# Substitutions in a nanobody designed against acylphosphatase

The target is acylphosphatase from Actinomycetota.

Target sequence: MEDRTRVHVFVNGDLPQQEFCDAIATKAEEQNVTGWVKALSDGRIEAVLEGPRDEVYRVVGLCRAGPKGAKVDGVQVDREPPKNEKTFKKKK

Starting nanobody, numbered sequentially rather than by an antibody scheme: QLQLVESGGGLVQAGGSMRLSCAASGSIINILMGWHRQAPGKQRELVAAIANVLILRDDSVKGRFTISRDNTKNTVYLQMNSLKVEDTAVYYCARGIDDGFFFDYWGQGTQVTVSS

Backbone model:
């Protein structure tokens, strides 16, 4: 039962927030990862990623690298018990 | 041949603190490193991991354990505060592959025992 993984992620740096959220959502949908992503008012990106272990960590890999124009200074990842997220959403 | 040597374990009272060290025989720059633990009768579980810009912590140790590294000494640290009896376990340092949380090389482990 360790094939389901949920992580709560914060990304900080000099981030093009909308492009970052779009990249995360696109990658999550490609990898069948559910959850959500949100641009925070302090400039960070917050995401929840849930799904198969390898696919979740591929999306985390995107967060570490960042899309074009991002300078990622930090990625905080907290592994949590799964909550059976059904879809992937961009939050406002 | 890569070697990972854990140290710093021992006996500590609940509520106390302890710092584990993991000395690597080679460079750990840009390499995912992790601490896992295995309590008696339990499966080995990831506790924390660190890479260049990334820190991961399991929810059960959030706010109590801090992972850090010193690249010039090829050493990873786990600072454990507010220790609980359920933190009693053998703690293993592990080296991961570049692109994921797959750990392919392990140290011998160091025992941490938390008494009430």
């Amino acid at each position: 039962m360790e094939d389901r993984t949920r992580v709560h992620v914060f990304v900080n740096g000099d981030l093009p927030q909308q492009e970052f959220c779009d990249a995360i959502a696109t990658k999550a949908e490609e990898q069948n990862v559910t959850g959500w992503v949100k641009a925070l008012s302090d400039g960070r990106i917050e995401a929840v990623l849930e799904g198969p272990r390898d696919e979740v960590y591929r999306v985390v890999g995107l967060c570490r690298a960042g899309p074009k124009g991002a300078k990622v200074d930090g990625v905080q990842v907290d592994r949590e018990p799964p909550k059976n997220e059904k879809t992937f959403k961009k939050k406002k | 041949q890569l070697q990972l040597v854990e140290s710093g374990g021992g006996l500590v009272q609940a509520g106390g603190s302890m710092r584990l060290s993991c000395a690597a025989s080679g460079s750990i720059i840009n390499i995912l490193m992790g601490w896992h633990r295995q309590a008696p009768g339990k499966q080995r579980e990831l506790v924390a991991a660190i890479a260049n810009v990334l820190i991961l912590r399991d929810d059960s140790v959030k706010g109590r354990f801090t992972i850090s590294r010193d690249n010039t000494k090829n050493t990873v640290y786990l600072q454990m505060n507010s220790l609980k009896v359920e933190d009693t376990a053998v703690y293993y340092c592990a080296r991961g592959i570049d692109d994921g949380f797959f750990f392919d090389y392990w140290g011998q482990g160091t025992q941490v025992t938390v008494s009430s």

All structures and binding outcomes here are computational predictions, and none has been measured.

## 1. V53→I, R57→K and D58→N

With V53→I, R57→K and D58→N in CDR2, predicted binding is weaker, and the starting nanobody remains the working design. Binder V53 and R57 originally form backbone hydrogen bonds with a target strand, while binder D58 makes a salt bridge with target R79. Removing that negative charge may contribute, but the candidate cannot be placed reliably on the target.

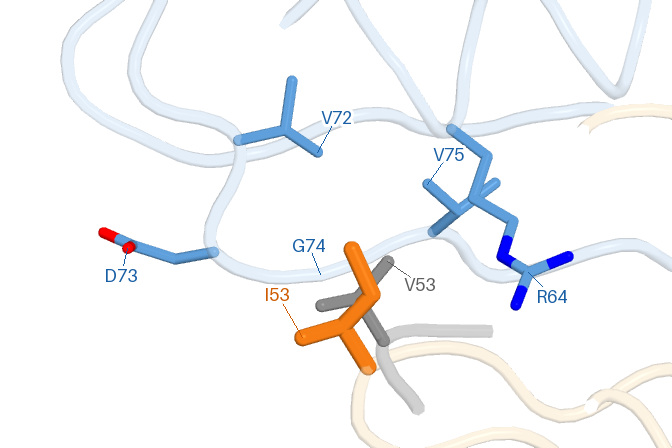
Binder V53→I near target D73, G74 and V75, with the old side chain gray, the new one orange and target residues blue. Dashes in these pictures mark polar contacts in a single prediction; the text goes by what most predictions agree on, which may be fewer bonds.

## 2. D98→W

D98→W in CDR3 improves predicted binding and is carried forward. The aspartate only grazes target R64, whereas tryptophan rests against target V60, probably covering nonpolar helix surface. Binder V53 also gains contact with target G74, and binder I55 a backbone hydrogen bond with target Q76.

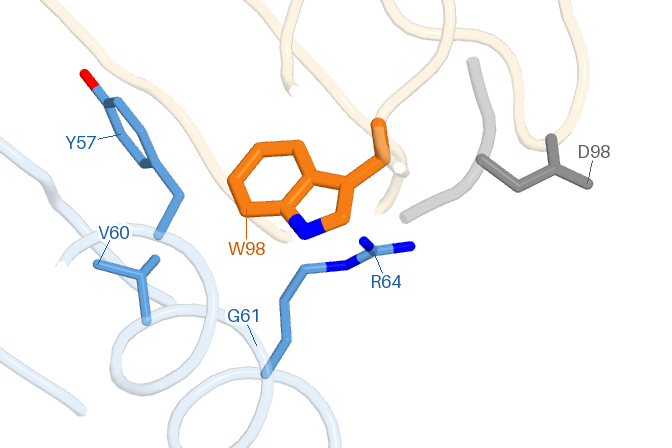
Binder D98→W near target Y57, V60, G61 and R64.

## 3. A51→W, R57→L and F101→Y

Combining A51→W, R57→L and F101→Y greatly reduces predicted binding. Leucine cannot keep the salt bridge from binder R57 to target D78, and the other substitutions add bulk near target R64 and Y57. Any of these could matter, and no dependable model of the complex emerges to distinguish them.

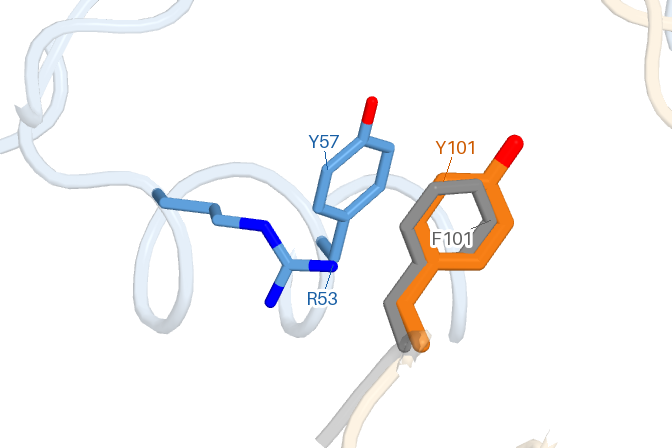
Binder F101→Y, overlaid on the working design's pose, near target R53 and Y57.

## 4. V53→Y

Predicted binding is much weaker with V53→Y. Binder V53 lies against target D73 and G74 while its backbone pairs with target V75. An aromatic ring may be too large for this close approach, although the candidate's position is uncertain.

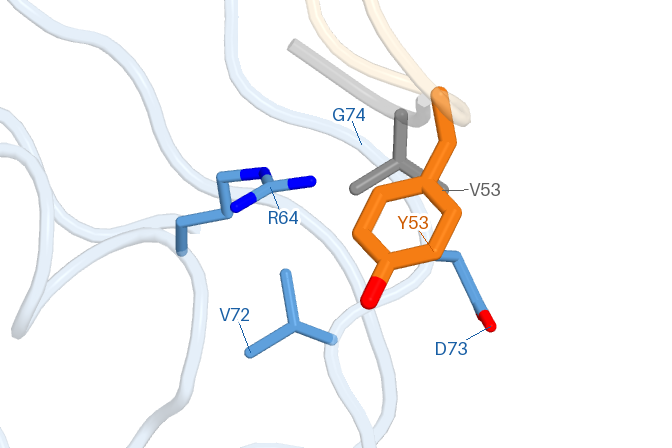
Binder V53→Y near target V72, D73 and G74.

## 5. N52→L

N52→L in CDR2 sharply reduces predicted binding. The asparagine makes only glancing contact with target R64, yet the leucine candidate has no well-defined binding mode. The contacts do not explain so large an effect.

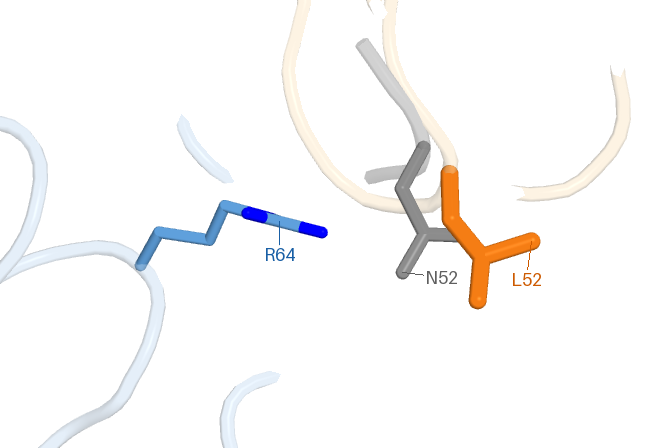
Binder N52→L near target R64.

## 6. N52→E

With N52→E, predicted binding is reduced. Glutamate forms no lasting contact despite the nearby positive charge of target R64. Binder V53, I55 and W98 lose interactions with target G74, Q76 and V60, respectively. Since both a nonpolar and an acidic replacement fare worse, asparagine may help shape the loop.

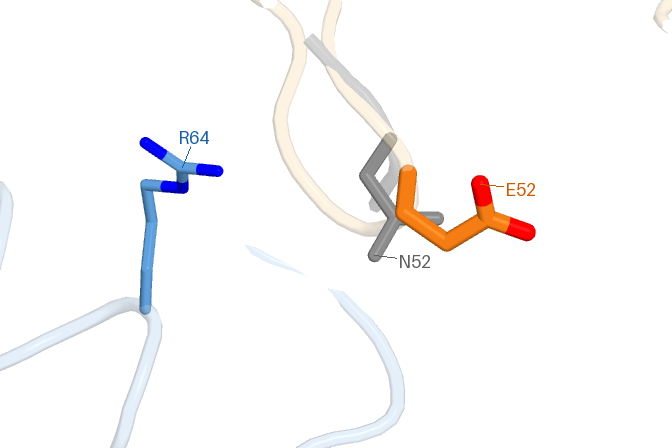
Binder N52→E near target R64.

## 7. L54→R

L54→R in CDR2 makes predicted binding far weaker. Binder L54 nestles against target R64, V75 and V77, between helix and strand. Arginine presumably suits neither the nonpolar valines nor the neighboring positive charge, though its placement cannot be modelled with confidence.

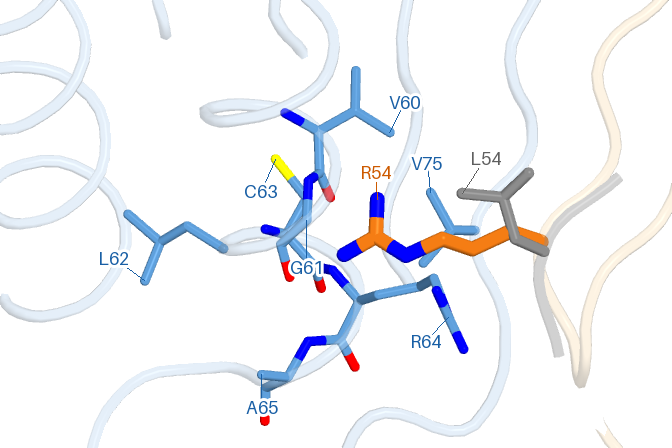
Binder L54→R, overlaid on the working design's pose, near target V60, R64 and V75.

## 8. R57→K and D58→G

Together, R57→K and D58→G greatly weaken predicted binding. The original residues form salt bridges with target D78 and R79, respectively. Lysine keeps the positive charge, while glycine removes the negative one and may loosen the backbone. As in candidate 1, altering both leaves no reliable complex, and their effects cannot be separated.

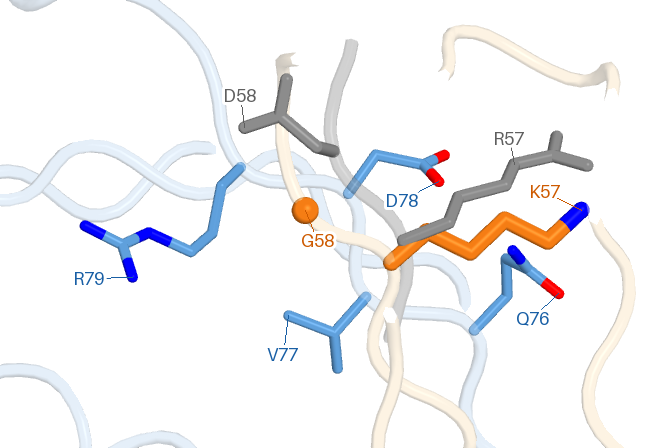
Binder R57→K and D58→G near target V77, D78 and R79.

## 9. I55→L, L56→Y and F101→I

The candidate carrying I55→L, L56→Y and F101→I has weaker predicted binding. Binder L55 preserves the strand pairing, binder Y56 hydrogen-bonds to target Y57, and binder I101 contacts target Y57 and V60. Other CDR3 contacts appear, but binder W98 leaves target V60, and interactions with target G74 and Q76 disappear. These losses may outweigh the gains.

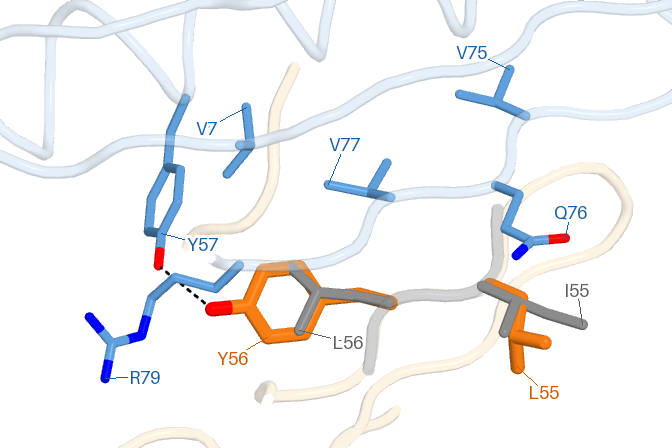
Binder I55→L and L56→Y near target Y57, Q76, V77 and R79.

## 10. N52→S, L54→Y and W98→Q

Predicted binding is greatly reduced by N52→S, L54→Y and W98→Q together. The candidate replaces both the leucine lying against target V75 and V77 and the tryptophan covering target V60. Disrupted nonpolar packing is plausible, but the bound arrangement is unresolved, and binder position 52 is sensitive on its own.

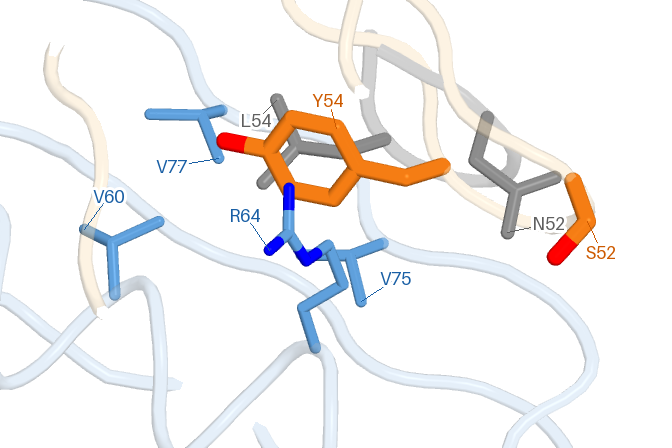
Binder L54→Y and N52→S near target V60, R64, V75 and V77.

## 11. F102→Y

F102→Y in CDR3 strengthens predicted binding and joins D98→W in the working design. Neither ring touches the target consistently in this background, so direct contacts do not explain why the added hydroxyl helps.

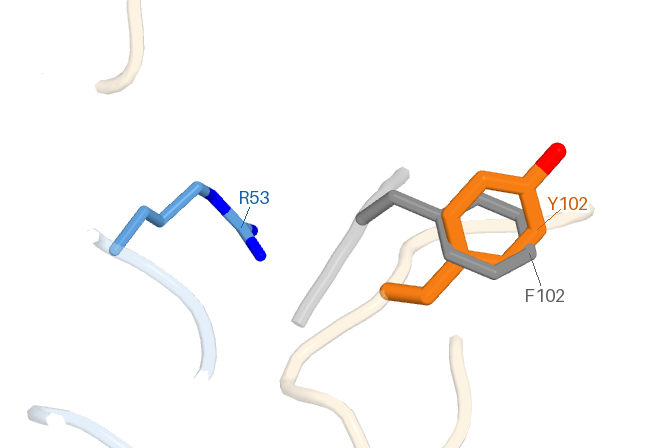
Binder F102→Y near target R53.

## 12. A51→L and I55→T

With A51→L and I55→T, predicted binding is improved, and both are retained. Leucine packs against target R64, which alanine scarcely reaches. Threonine keeps the backbone pairing with target V75 and V77 and replaces packing against target Q76 with a hydrogen bond. Either substitution could account for the gain. Binder K62 also switches its salt bridge from target D78 to E80, while binder D59 and F101 lose backbone hydrogen bonds.

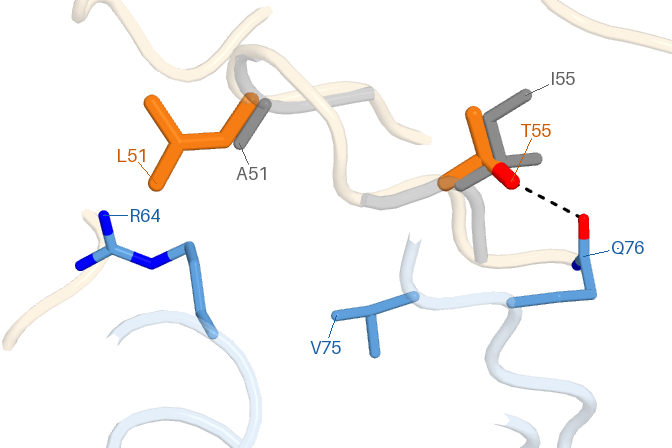
Binder I55→T and A51→L near target R64, V75 and Q76.

## 13. G100→L

G100→L in CDR3 reduces predicted binding. Leucine keeps glycine's backbone hydrogen bond with target R53 but adds no steady packing. Binder D59 and F101 regain their backbone hydrogen bonds, while binder K62 loses its salt bridge with target E80. In this loop, the added bulk apparently finds no useful surface.

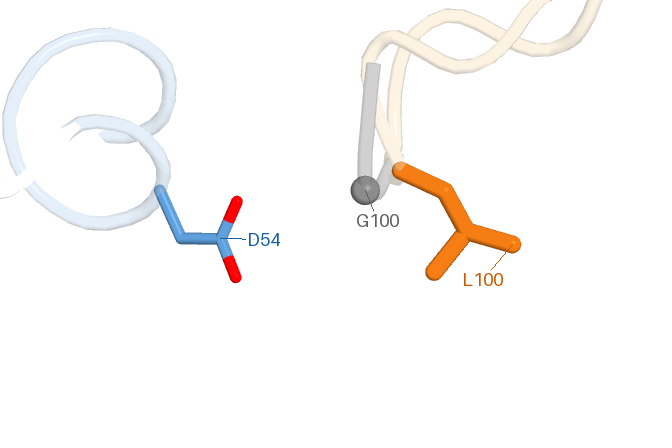
Binder G100→L near target D54.

## 14. W98→D, G100→L and Y102→R

Combining W98→D, G100→L and Y102→R gives stronger predicted binding, and all enter the working design. Binder position 98 gives up contact with target Y57, V60 and G61, but binder L100 now lies against target D54, Y57 and R58. Binder R102 forms a salt bridge with target D54 despite the like charge of target R53 nearby, and binder D99 pairs with target R64. Binder T55 loses its hydrogen bond with target Q76.

The contrast with candidate 13 suggests that the accompanying substitutions let CDR3 settle differently and bring leucine onto the helix.

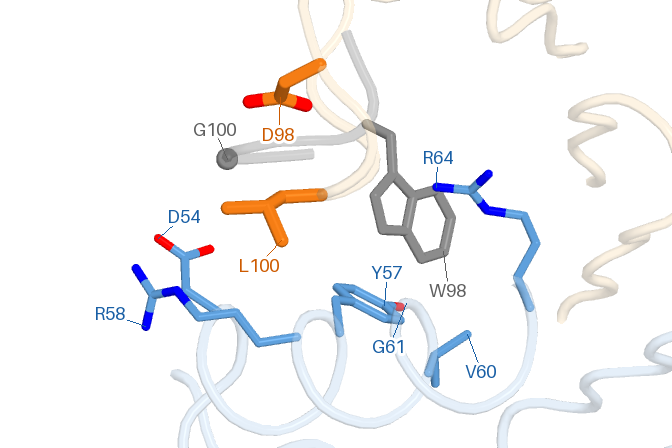
Binder G100→L and W98→D near target D54, Y57, R58 and V60.

## 15. T55→I and L100→G

The reversions T55→I and L100→G weaken predicted binding. Isoleucine gains contact with target Q76, but glycine gives up the packing against target D54, Y57 and R58. That lost helix coverage is a likely cause, although neither substitution is tested alone here.

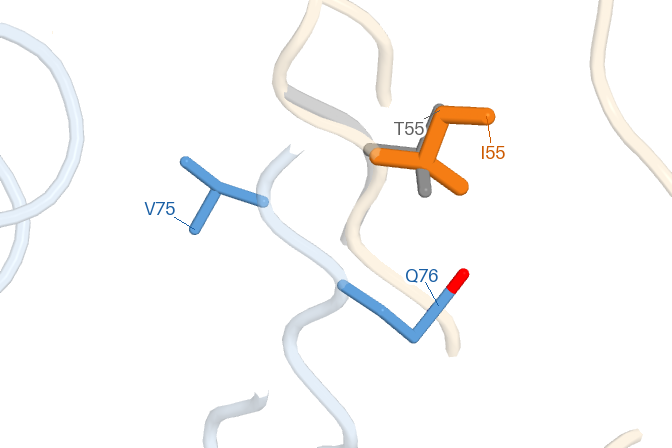
Binder T55→I near target V75 and Q76.

## 16. T55→G and L56→F

Predicted binding is reduced with T55→G and L56→F. Strand pairing persists, and phenylalanine meets target Y57, V77 and R79 as leucine does. Binder K62 shifts its salt bridge from target E80 to D78. The contacts offer little explanation, though glycine's flexibility may make the paired strand less favorable.

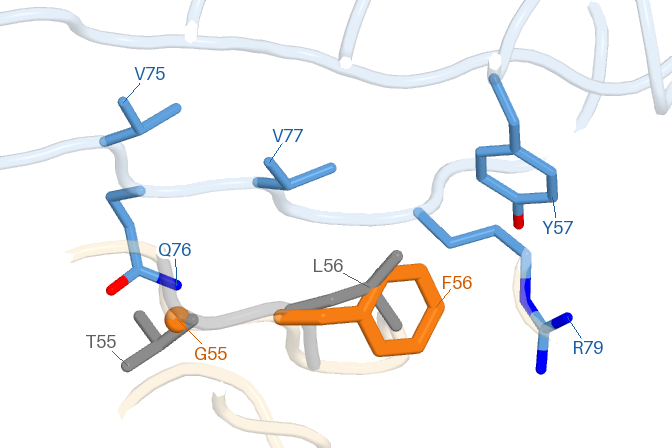
Binder L56→F and T55→G near target Y57, V75, V77 and R79.

## 17. L51→I

L51→I leaves predicted binding essentially unchanged, and the working design keeps leucine. Both isomers rest against target R64, suggesting that this contact tolerates either branching pattern.

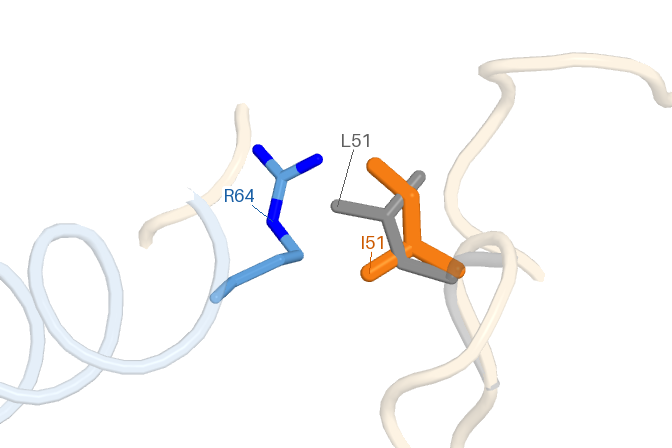
Binder L51→I near target R64.

## 18. F101→M

With F101→M, predicted binding is about the same, so phenylalanine stays. Methionine preserves the backbone hydrogen bond with target R53 and the packing against target Y57. A flexible nonpolar side chain can apparently stand in for the ring.

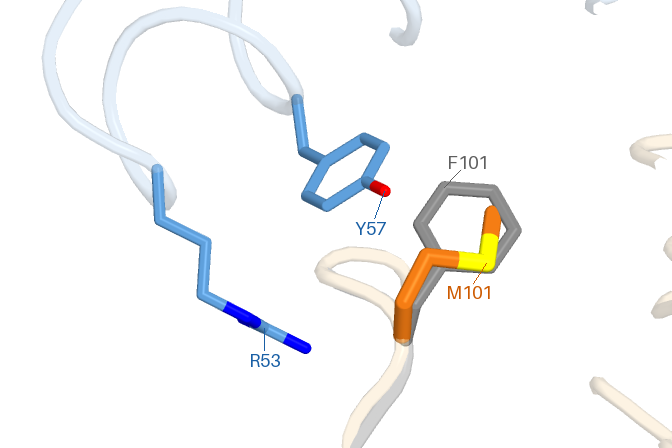
Binder F101→M near target R53 and Y57.

## 19. L51→D and R102→E

L51→D with R102→E gives weaker predicted binding. Binder D51 gains a salt bridge with target R64, but binder D99 loses its own, suggesting that the acids compete. Binder E102 puts negative charge beside target D54, replacing attraction with probable repulsion, and binder L100 loses contact with target R58. Either substitution may be responsible.

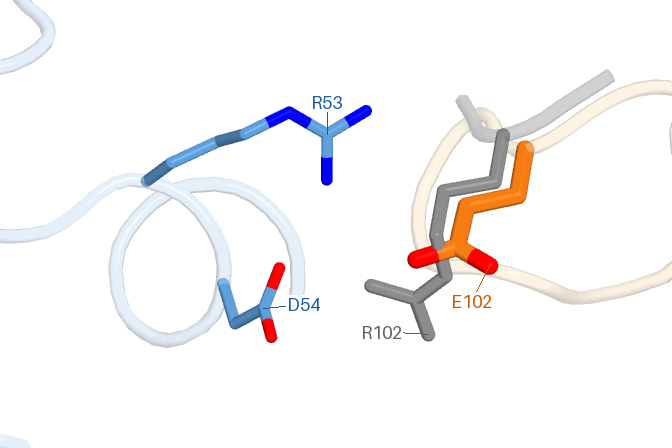
Binder R102→E near target R53 and D54.

## Final design and target preferences

Candidate 14 is the best overall, with a confidently modelled interface and much stronger predicted binding than the starting nanobody. Its net substitutions are A51→L, I55→T, G100→L and F102→R.

Final sequence: QLQLVESGGGLVQAGGSMRLSCAASGSIINILMGWHRQAPGKQRELVAAILNVLTLRDDSVKGRFTISRDNTKNTVYLQMNSLKVEDTAVYYCARGIDDLFRFDYWGQGTQVTVSS

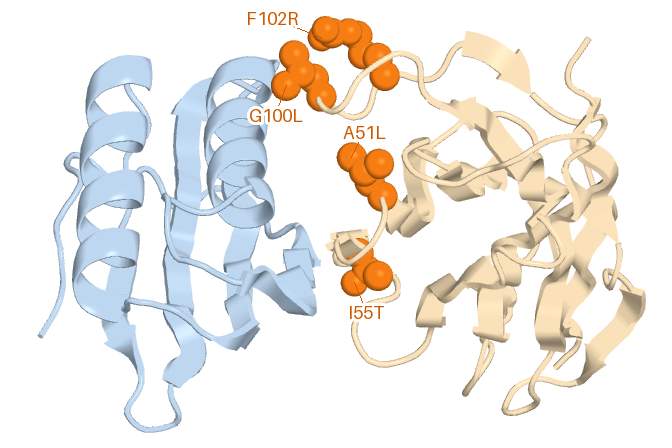
The final complex, with the target pale blue, the binder pale orange and side chains that differ from the start as orange spheres.

The predictions favor a binder whose backbone, at positions 53, 55, 57 and 59, pairs with target V75, V77 and R79. Along this stretch they favor compact binder V53, aliphatic L54 and L56 for packing, and charged R57 and D58 opposite target D78 and R79. Leucine or isoleucine suits binder position 51 against target R64. Binder T55 is supported only in combination with other substitutions, while binder N52 is preferred despite making little contact.

On the target helix, the predictions favor phenylalanine or methionine at binder position 101 against target Y57, with binder D99 and R102 complementing target R64 and D54. Binder L100 is favored together with D98 and R102, but not as a lone substitution.

The single substitutions argue against tyrosine at binder position 53, arginine at 54, and leucine or glutamate at 52. The combined ones argue less directly against removing the charges at binder positions 57 and 58, placing glycine at 55, or introducing acids at 51 and 102.